The target is a bacterial ATPase, possibly a single domain of it.

Target sequence: MKIAIPTAQGKLAMHFGHCETFTLIDVADQTITTTEEVQAPPHEPGLLPRWLGEKGVSHIIAGGMGQHAQQLFGNQNINVIVGAPAETASELVTRYLAGDLTTGINLCDH

Starting antibody Fv, with VH and VL each numbered sequentially: VH: QVQLVQSGAEVKKPGASVKVSCKASGYTFTNSFLHWVRQAPGQGLEWIGEFNQILRKPNYNEKFKSKATMTVDTSTNTAYMELSSLRSEDTAVYYCASHQVGSYPGALVYWGQGTLVTVSS VL: DIQMTQSPSSLSASVGDRVTITCSASSSVSRLYWYQQKPGKAPKLLIYDASKLASGVPSRFSGSGSGTDYTFTISSLQPEDIATYYCQQRRGYTRTFGQGTKVEIK

Here is the predicted structure of the unmutated complex.
């Protein structure tokens, strides 16, 4: 399992398409094994889901994400969790894996 | 629309095993946590454990680690709990219950109807 | 590990009365929930995260507290509130129910 989180200043960026970095967290053998920050490519329609798919991402945890972007992630077999709070990537993943992640309204659901 | 439907009542002798099923419908099974809770006659609720669908991992109450085995069949959206080495004190109604990621953090929102397991000689 | 002590174990009150139930934990908990169980039925979630009402739950139900001490209140008891009420704590994956409080009408 590889989980992507759009990050800015060490925390979840509220809009996945305008962040400078993604934090990629590997989960193997039921534990977090590696954490990697990668530079986001230039903002282009459809690029981020395909780019993350090529990196083997299976899940994305985001704050805001529009319906079309969610569909593009779905086409890459990437599960999407929206409405996540502005916390560290490690904290978000830990809560997600434990079933303790609270989500709010997706402000970008149009 | 969300339903958890459990298997029917069971009568067992001491030392036997029983397997209770819990079929889920009306929600995304893979983002859920399936719990088992028991209630002996006239007694309170007792948490047995959860099956973490994200990690594909059971987590047990220490009291039940050697008694209960929890499994899930994703092809049928069905959770199972097997109880081994049954004793009279295992007589109880056994509930399955569910919580999902993102909604009501960790709250057991959906419950099955319960399965009575009676252990008598 | 965490023991949950619920008080009282039973009570009897009149319609319209204010009812208060307490739950005390042996150490700090991460999340606290309140459930209602009517005879012969599965439990029903009333309150999550100590004080938040689940969808469709009447506003006469409320909860408060933090750390180790929690309170559940019915502001004006109704006949349909005859039930047993349970607190439940969560810490990590582990859950503990209180022993329950049976509420009856005088």
């Amino acid at each position: 399992m590889k989980i992507a989180i759009p990050t800015a200043q060490g925390k979840l960026a509220m809009h996945f398409g305008h962040c400078e970095t993604f934090t990629l967290i590997d989960v193997a053998d039921q534990t977090i094994t590696t954490t990697e920050e990668v530079q986001a490519p230039p903002h282009e329609p459809g690029l981020l889901p395909r780019w993350l798919g090529e990196k083997g991402v299976s899940h994305i945890i985001a704050g805001g994400m529009g319906q079309h972007a969610q569909q593009l992630f779905g086409n890459q077999n990437i599960n999407v969790i929206v409405g996540a709070p502005a916390e560290t990537a490690s904290e978000l993943v830990t809560r997600y894996l434990a079933g303790d992640l609270t989500t709010g309204i997706n402000l970008c659901d149009h | 629309q969300v339903q958890l439907v459990q298997s029917g009542a069971e009568v067992k002798k001491p030392g036997a095993s029983v397997k209770v099923s819990c079929k889920a419908s009306g929600y995304t099974f893979t983002n859920s946590f399936l719990h088992w809770v028991r209630q002996a006659p006239g007694q309170g609720l007792e948490w047995i454990g959860e099956f973490n669908q994200i990690l594909r991992k059971p987590n047990y109450n220490e009291k039940f680690k050697s008694k209960a085995t929890m499994t899930v069949d994703t092809s049928t959206n069905t959770a199972y709990m097997e109880l081994s080495s049954l004793r009279s004190e295992d007589t109880a109604v056994y509930y399955c219950a569910s919580h999902q990621v993102g909604s009501y953090p960790g709250a057991l929102v959906y419950w099955g109807q319960g399965t009575l397991v009676t252990v008598s000689s | 590990d965490i023991q949950m002590t619920q008080s009282p174990s039973s009570l009897s009150a009149s319609v319209g009365d204010r009812v208060t139930i307490t739950c005390s934990a042996s150490s700090s908990v991460s999340r606290l929930y309140w459930y209602q169980q009517k005879p012969g039925k599965a439990p029903k979630l009333l309150i999550y995260d100590a004080s938040k009402l689940a969808s469709g739950v009447p506003s006469r139900f409320s909860g408060s507290g933090s750390g180790t001490d929690y309170t559940f209140t019915i502001s004006s008891l109704q006949p349909e509130d005859i039930a047993t009420y349970y607190c439940q704590q969560r810490r990590g994956y582990t859950r503990t129910f209180g022993q329950g409080t049976k509420v009856e009408i005088k």

Every structure and binding effect described here is predicted by computation, not measured.

Were the binder to take on VH L55I, K57R and P105T in trial 1, the predicted result would be weaker binding. Leu55 in CDR-H2 rests against target Gln30 and Leu97, whereas isoleucine reaches only Gln30. VH Arg57 trades packing on Gln30 for a salt bridge to target Asp29, and VH Thr105 loses proline's faint contact with target Asp100. The new charge pair may not repay the lost packing. The starting sequence remains the working design.

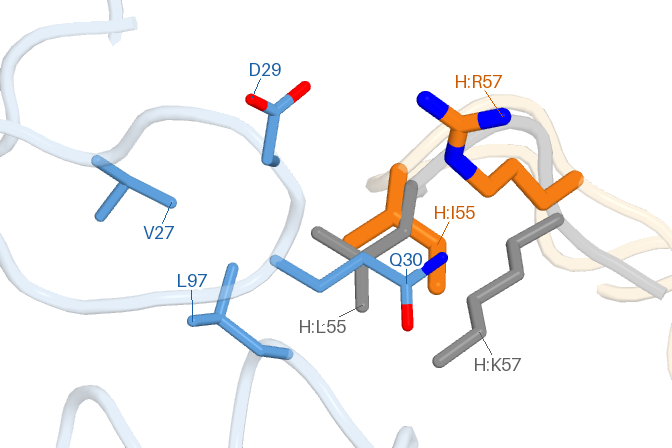
VH L55I and K57R near target Asp29, Gln30 and Leu97, with old side chains gray, new ones orange and target residues blue. Throughout, dashed lines are the polar contacts of just the one model drawn; the description keeps to bonds found in a majority of the models.

From what the model says, VH N31F with VL R31Q in trial 2 likely diminishes binding greatly. VH Asn31 in CDR-H1 only grazes target Tyr96, while VL Arg31 in CDR-L1 forms a salt bridge with target Asp100. The variant has no reliable pose, so new contacts are unknown. Neutral glutamine cannot keep the charge pairing, but the bulky phenylalanine could also be responsible. Both are dropped.

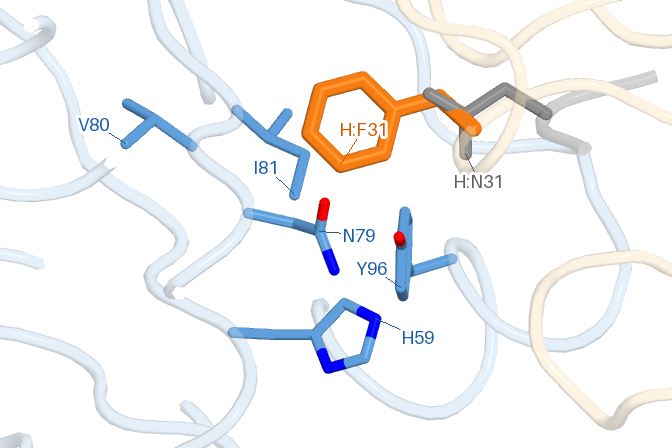
VH N31F with target Ile81 and Tyr96.

Trial 3 combines VH N31M, VH K57L and VL R31Y, which together seem to hurt predicted binding. VH Met31 gains packing on target Ile81, and VH Leu57 lies against target Gln30 as lysine did. VL Tyr31 leans on target Asp100 without a salt bridge, and VH His99 loses its hydrogen bond to the backbone of target Gly99. The polar losses may outweigh the added hydrophobic contact, and the set is discarded.

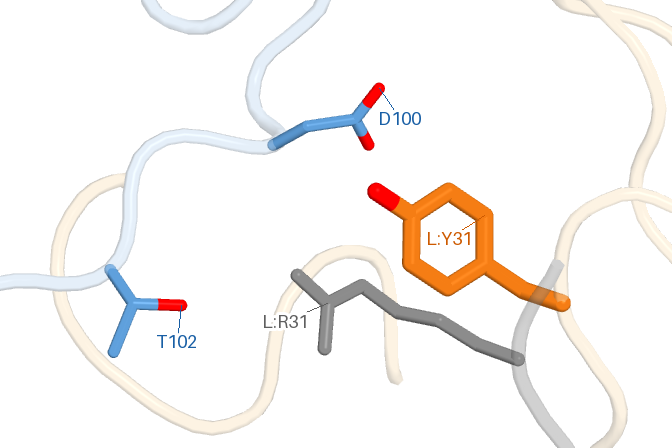
VL R31Y beside target Asp100 and Thr102.

There is reason to expect that VH N52R, VH P105S and VL R31Y, in trial 4, make binding much weaker. No dependable pose emerges. In the working design, Asn52 of CDR-H2 hydrogen bonds to the backbone of target Leu97. A long, charged arginine may fit poorly where a short amide serves, although the other substitutions share the suspicion. None is kept.

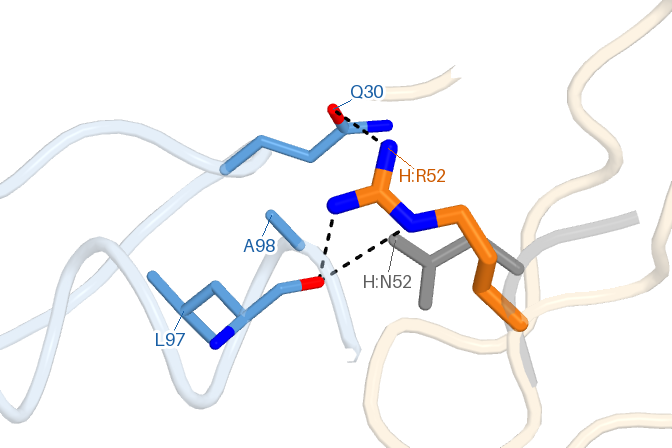
VH N52R near target Gln30, Leu97 and Ala98.

Here's the takeaway for trial 5, VH F33M and L55E with VL R90Y: predicted binding deteriorates sharply. The complex cannot be placed with confidence, and all are rejected. VH Phe33 normally covers target Ala98 and Gly99, and VL Arg90 in CDR-L3 hydrogen bonds to their backbone while pairing with target Asp100. Removing that ring and that charge, while putting a carboxylate next to hydrophobic target Leu97, plausibly disturbs too much at once.

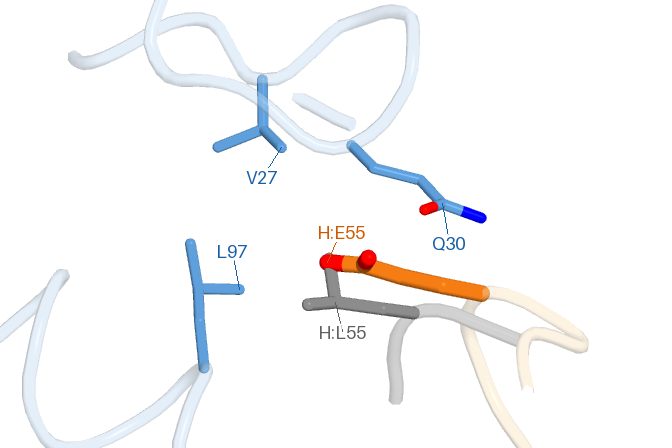
VH L55E, laid onto the earlier pose, with target Val27, Gln30 and Leu97.

With VH N52K, I54R and G102I, trial 6 would suffer a large predicted loss of binding. It yields no trustworthy pose and is set aside. Long cationic side chains replace both the asparagine that bonds to target Leu97 and the isoleucine that packs on target Tyr96. In CDR-H3, Gly102 makes a backbone-to-backbone hydrogen bond with target Leu101, which a β-branched residue might strain. These effects cannot be separated.

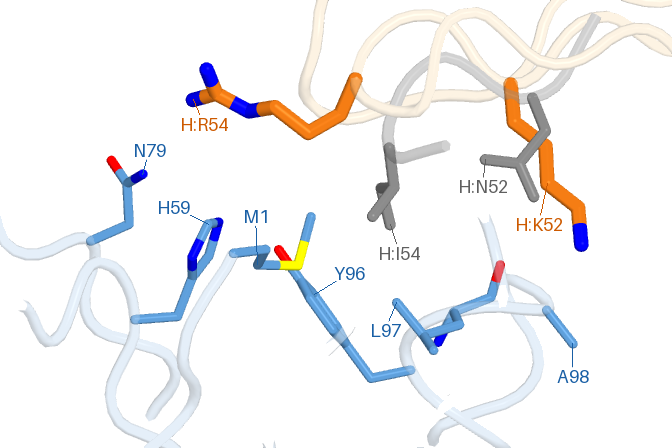
VH I54R and N52K, laid onto the earlier pose, near target Tyr96, Leu97 and Ala98.

According to the model, VH Q100E and P105A in trial 7 likely reduce binding severely. The pose becomes uncertain, although VH Gln100 has no steady target contact and VH Pro105 merely brushes target Asp100 and Thr102. Contacts do not explain this; a change in CDR-H3 shape or charge might. The working design stands.

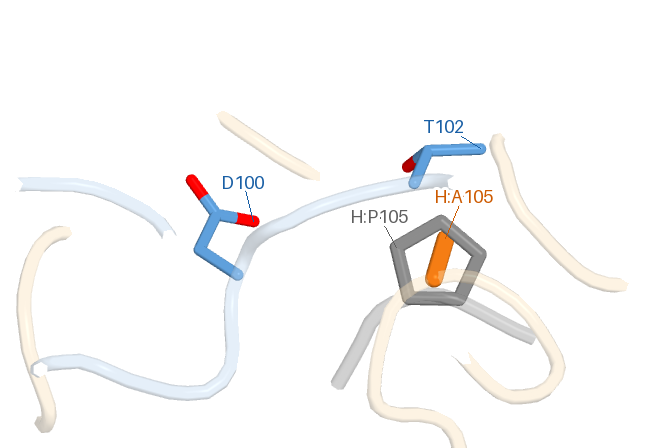
VH P105A beside target Asp100 and Thr102.

The pair in trial 8, VH G102A and VL R31E, seems to hurt modelled binding badly. No credible pose is found, and neither is retained. Glutamate puts a negative charge where arginine paired with target Asp100, so repulsion is a reasonable guess. The methyl group added beside the backbone bond to target Leu101 may also contribute.

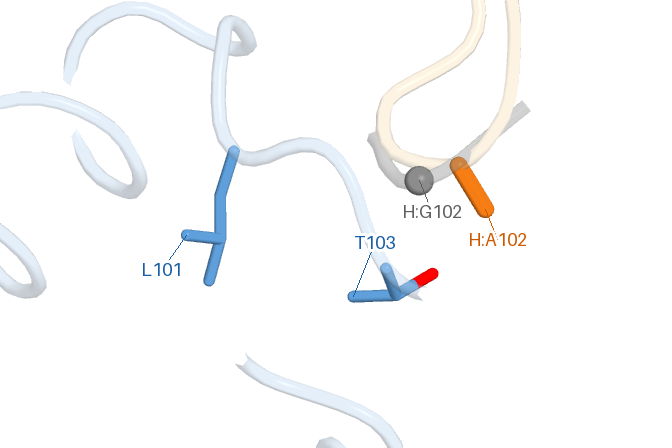
VH G102A with target Leu101 and Thr103.

In trial 9, one can expect VH I54K and VL R90Y to make binding weaker. The antibody adopts a different pose, with VH Lys54 against target Thr94 where isoleucine lay on Tyr96. VL Tyr90 hydrogen bonds to target Arg95 and Asp100 and packs on Asp100 and Thr102, but arginine's salt bridge and backbone bonds are gone. The new contacts apparently do not make up for the original arrangement, so the pair is dropped.

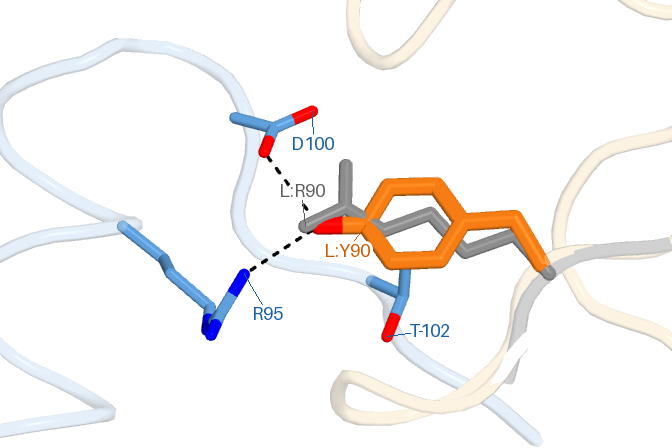
VL R90Y with target Arg95, Asp100 and Thr102, the old binder laid onto the new pose.

The takeaway for VH T28N and G106A in trial 10 is that predicted binding improves. VH position 28 makes no steady target contact with either side chain. In CDR-H3, Gly106 skims target Gly99, and alanine skims Asp100 as well. Such light contacts explain little. Alanine may steady the loop by restricting its backbone, but neither substitution is tested alone. Both enter the working design.

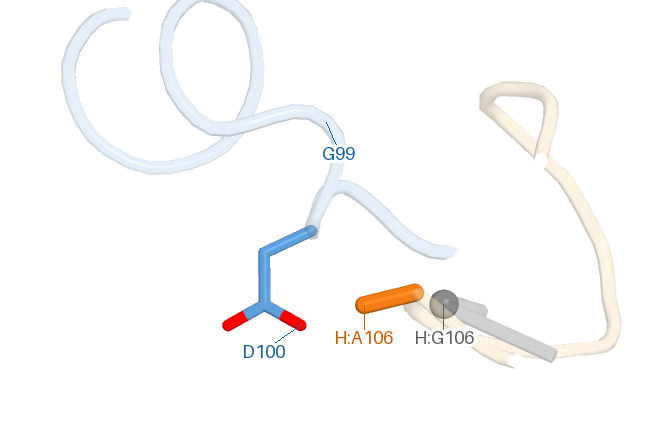
VH G106A beside target Gly99 and Asp100.

Were trial 11's VH G102L and VL R31L adopted, the computed result would be a loss of binding. VH Leu102 keeps the backbone bond to target Leu101 and adds packing on Ile81, Leu101, Thr102 and Thr103, so a side chain can fit here. VL Leu31, however, gives up arginine's packing and salt bridge with target Asp100 and finds no replacement. Abandoning that aspartate may cost more than the packing gains. Neither is carried forward.

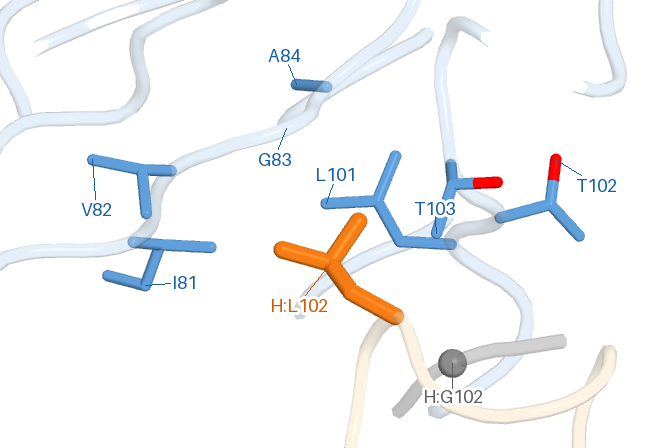
VH G102L among target Ile81, Leu101, Thr102 and Thr103.

The model says that VH P105L, alone in trial 12, likely diminishes binding greatly. Like proline, leucine only brushes target Asp100 and Thr102. Elsewhere, VL Arg90 gains packing on Asp100, but VH Asn31 loses a hydrogen bond it makes to target Tyr96 in the working design, and VH Val101 loses its packing on target Leu101. This suggests that position 105 influences how the surrounding loops sit. Proline stays.

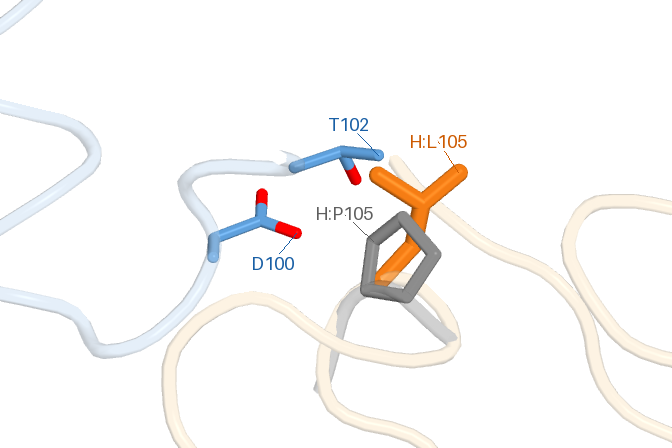
VH P105L next to target Asp100 and Thr102.

Trial 13 joins VH H99F, VH P105L and VL R31Y, and the combination seems to help predicted binding. VH Phe99 replaces histidine's hydrogen bond to target Gly99 with packing on that residue, whose lack of a side chain lets a ring approach closely. VL Tyr31 packs on target Asp100 and hydrogen bonds to it in place of the salt bridge. VH Leu105 keeps only light contacts, while VH Gly102 gains a backbone bond to target Thr103.

P105L fared badly alone and R31Y appeared in losing sets, so their effects seem to depend on their neighbours. H99F is the newcomer, but it is never isolated. All three join the working design.

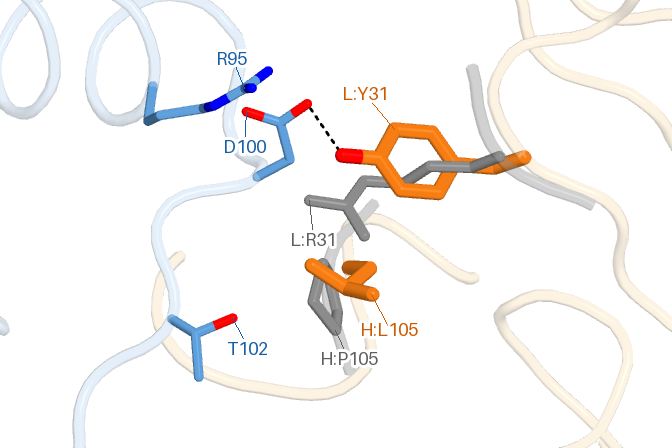
VL R31Y and VH P105L near target Arg95, Asp100 and Thr102.

There is reason to expect that VH R56N, in trial 14, makes binding stronger. Neither arginine nor asparagine at this CDR-H2 position touches the target steadily, so contacts offer no explanation. An indirect effect on the loop's shape or charge is possible. The substitution is kept.

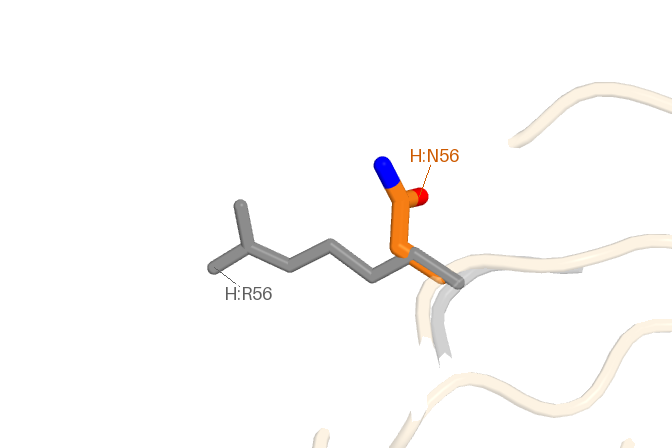
VH R56N, with no target residue close enough to be drawn.

Here's the takeaway for VL R90K in trial 15: predicted binding holds roughly steady. Arginine hydrogen bonds to the backbone of target Ala98 and forms a salt bridge with Asp100, whereas lysine just grazes Ala98. Meanwhile VH Asn31 gains packing on target Tyr96, and VH Ile54 on target Met1, perhaps offsetting the loss. With no clear gain, arginine stays.

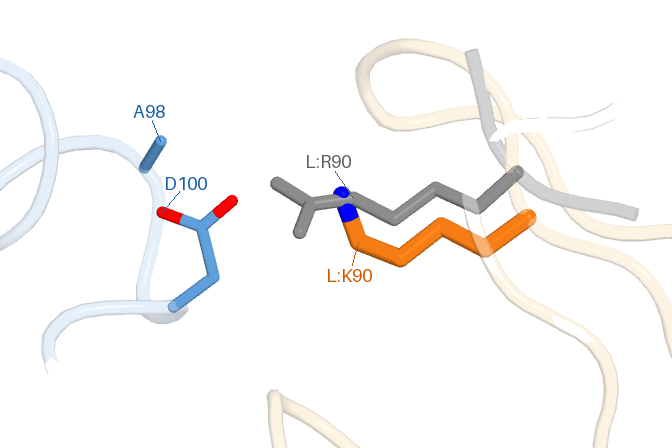
VL R90K near target Ala98 and Asp100.

The best design overall comes from trial 14 and carries VH T28N, R56N, H99F, P105L and G106A with VL R31Y. It has a confidently modelled interface and is predicted to bind far better than the start.

Final sequence: VH: QVQLVQSGAEVKKPGASVKVSCKASGYNFTNSFLHWVRQAPGQGLEWIGEFNQILNKPNYNEKFKSKATMTVDTSTNTAYMELSSLRSEDTAVYYCASFQVGSYLAALVYWGQGTLVTVSS VL: DIQMTQSPSSLSASVGDRVTITCSASSSVSYLYWYQQKPGKAPKLLIYDASKLASGVPSRFSGSGSGTDYTFTISSLQPEDIATYYCQQRRGYTRTFGQGTKVEIK

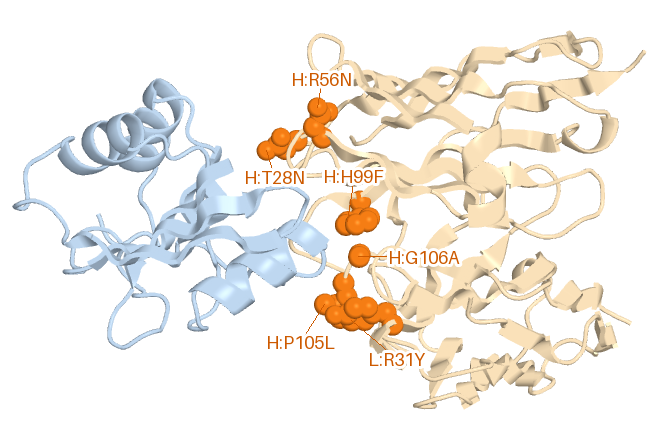
The whole final complex, with the target pale blue, the binder pale orange and side chains that differ from the start as orange spheres.

The predictions favor a binder that follows the target from the helical Tyr96, Leu97 and Ala98 into the loop from Gly99 to Thr103. Hydrophobic VH Ile54, Leu55 and Val101 cover target Tyr96, Leu97 and Leu101, and aromatic VH Phe33 and Phe99 lie over target Ala98 and Gly99. Short amides at VH 31 and 52 bond to target Tyr96 and the Leu97 backbone, while VH Lys57 meets target Gln30. VH Gly102 pairs its backbone with target Leu101 and Thr103. Target Asp100 is best served by hydrogen-bond donors or positive charge, here VL Tyr31 and Arg90, though lysine at VL 90 does about as well.

The predictions disfavor sets that put charges at VH 52, 54 or 55, or glutamate, glutamine or leucine at VL 31, although none of these is tested alone. They support leucine at VH 105 only alongside VH Phe99 and VL Tyr31, and they favor asparagine over arginine at VH 56 even without direct contact.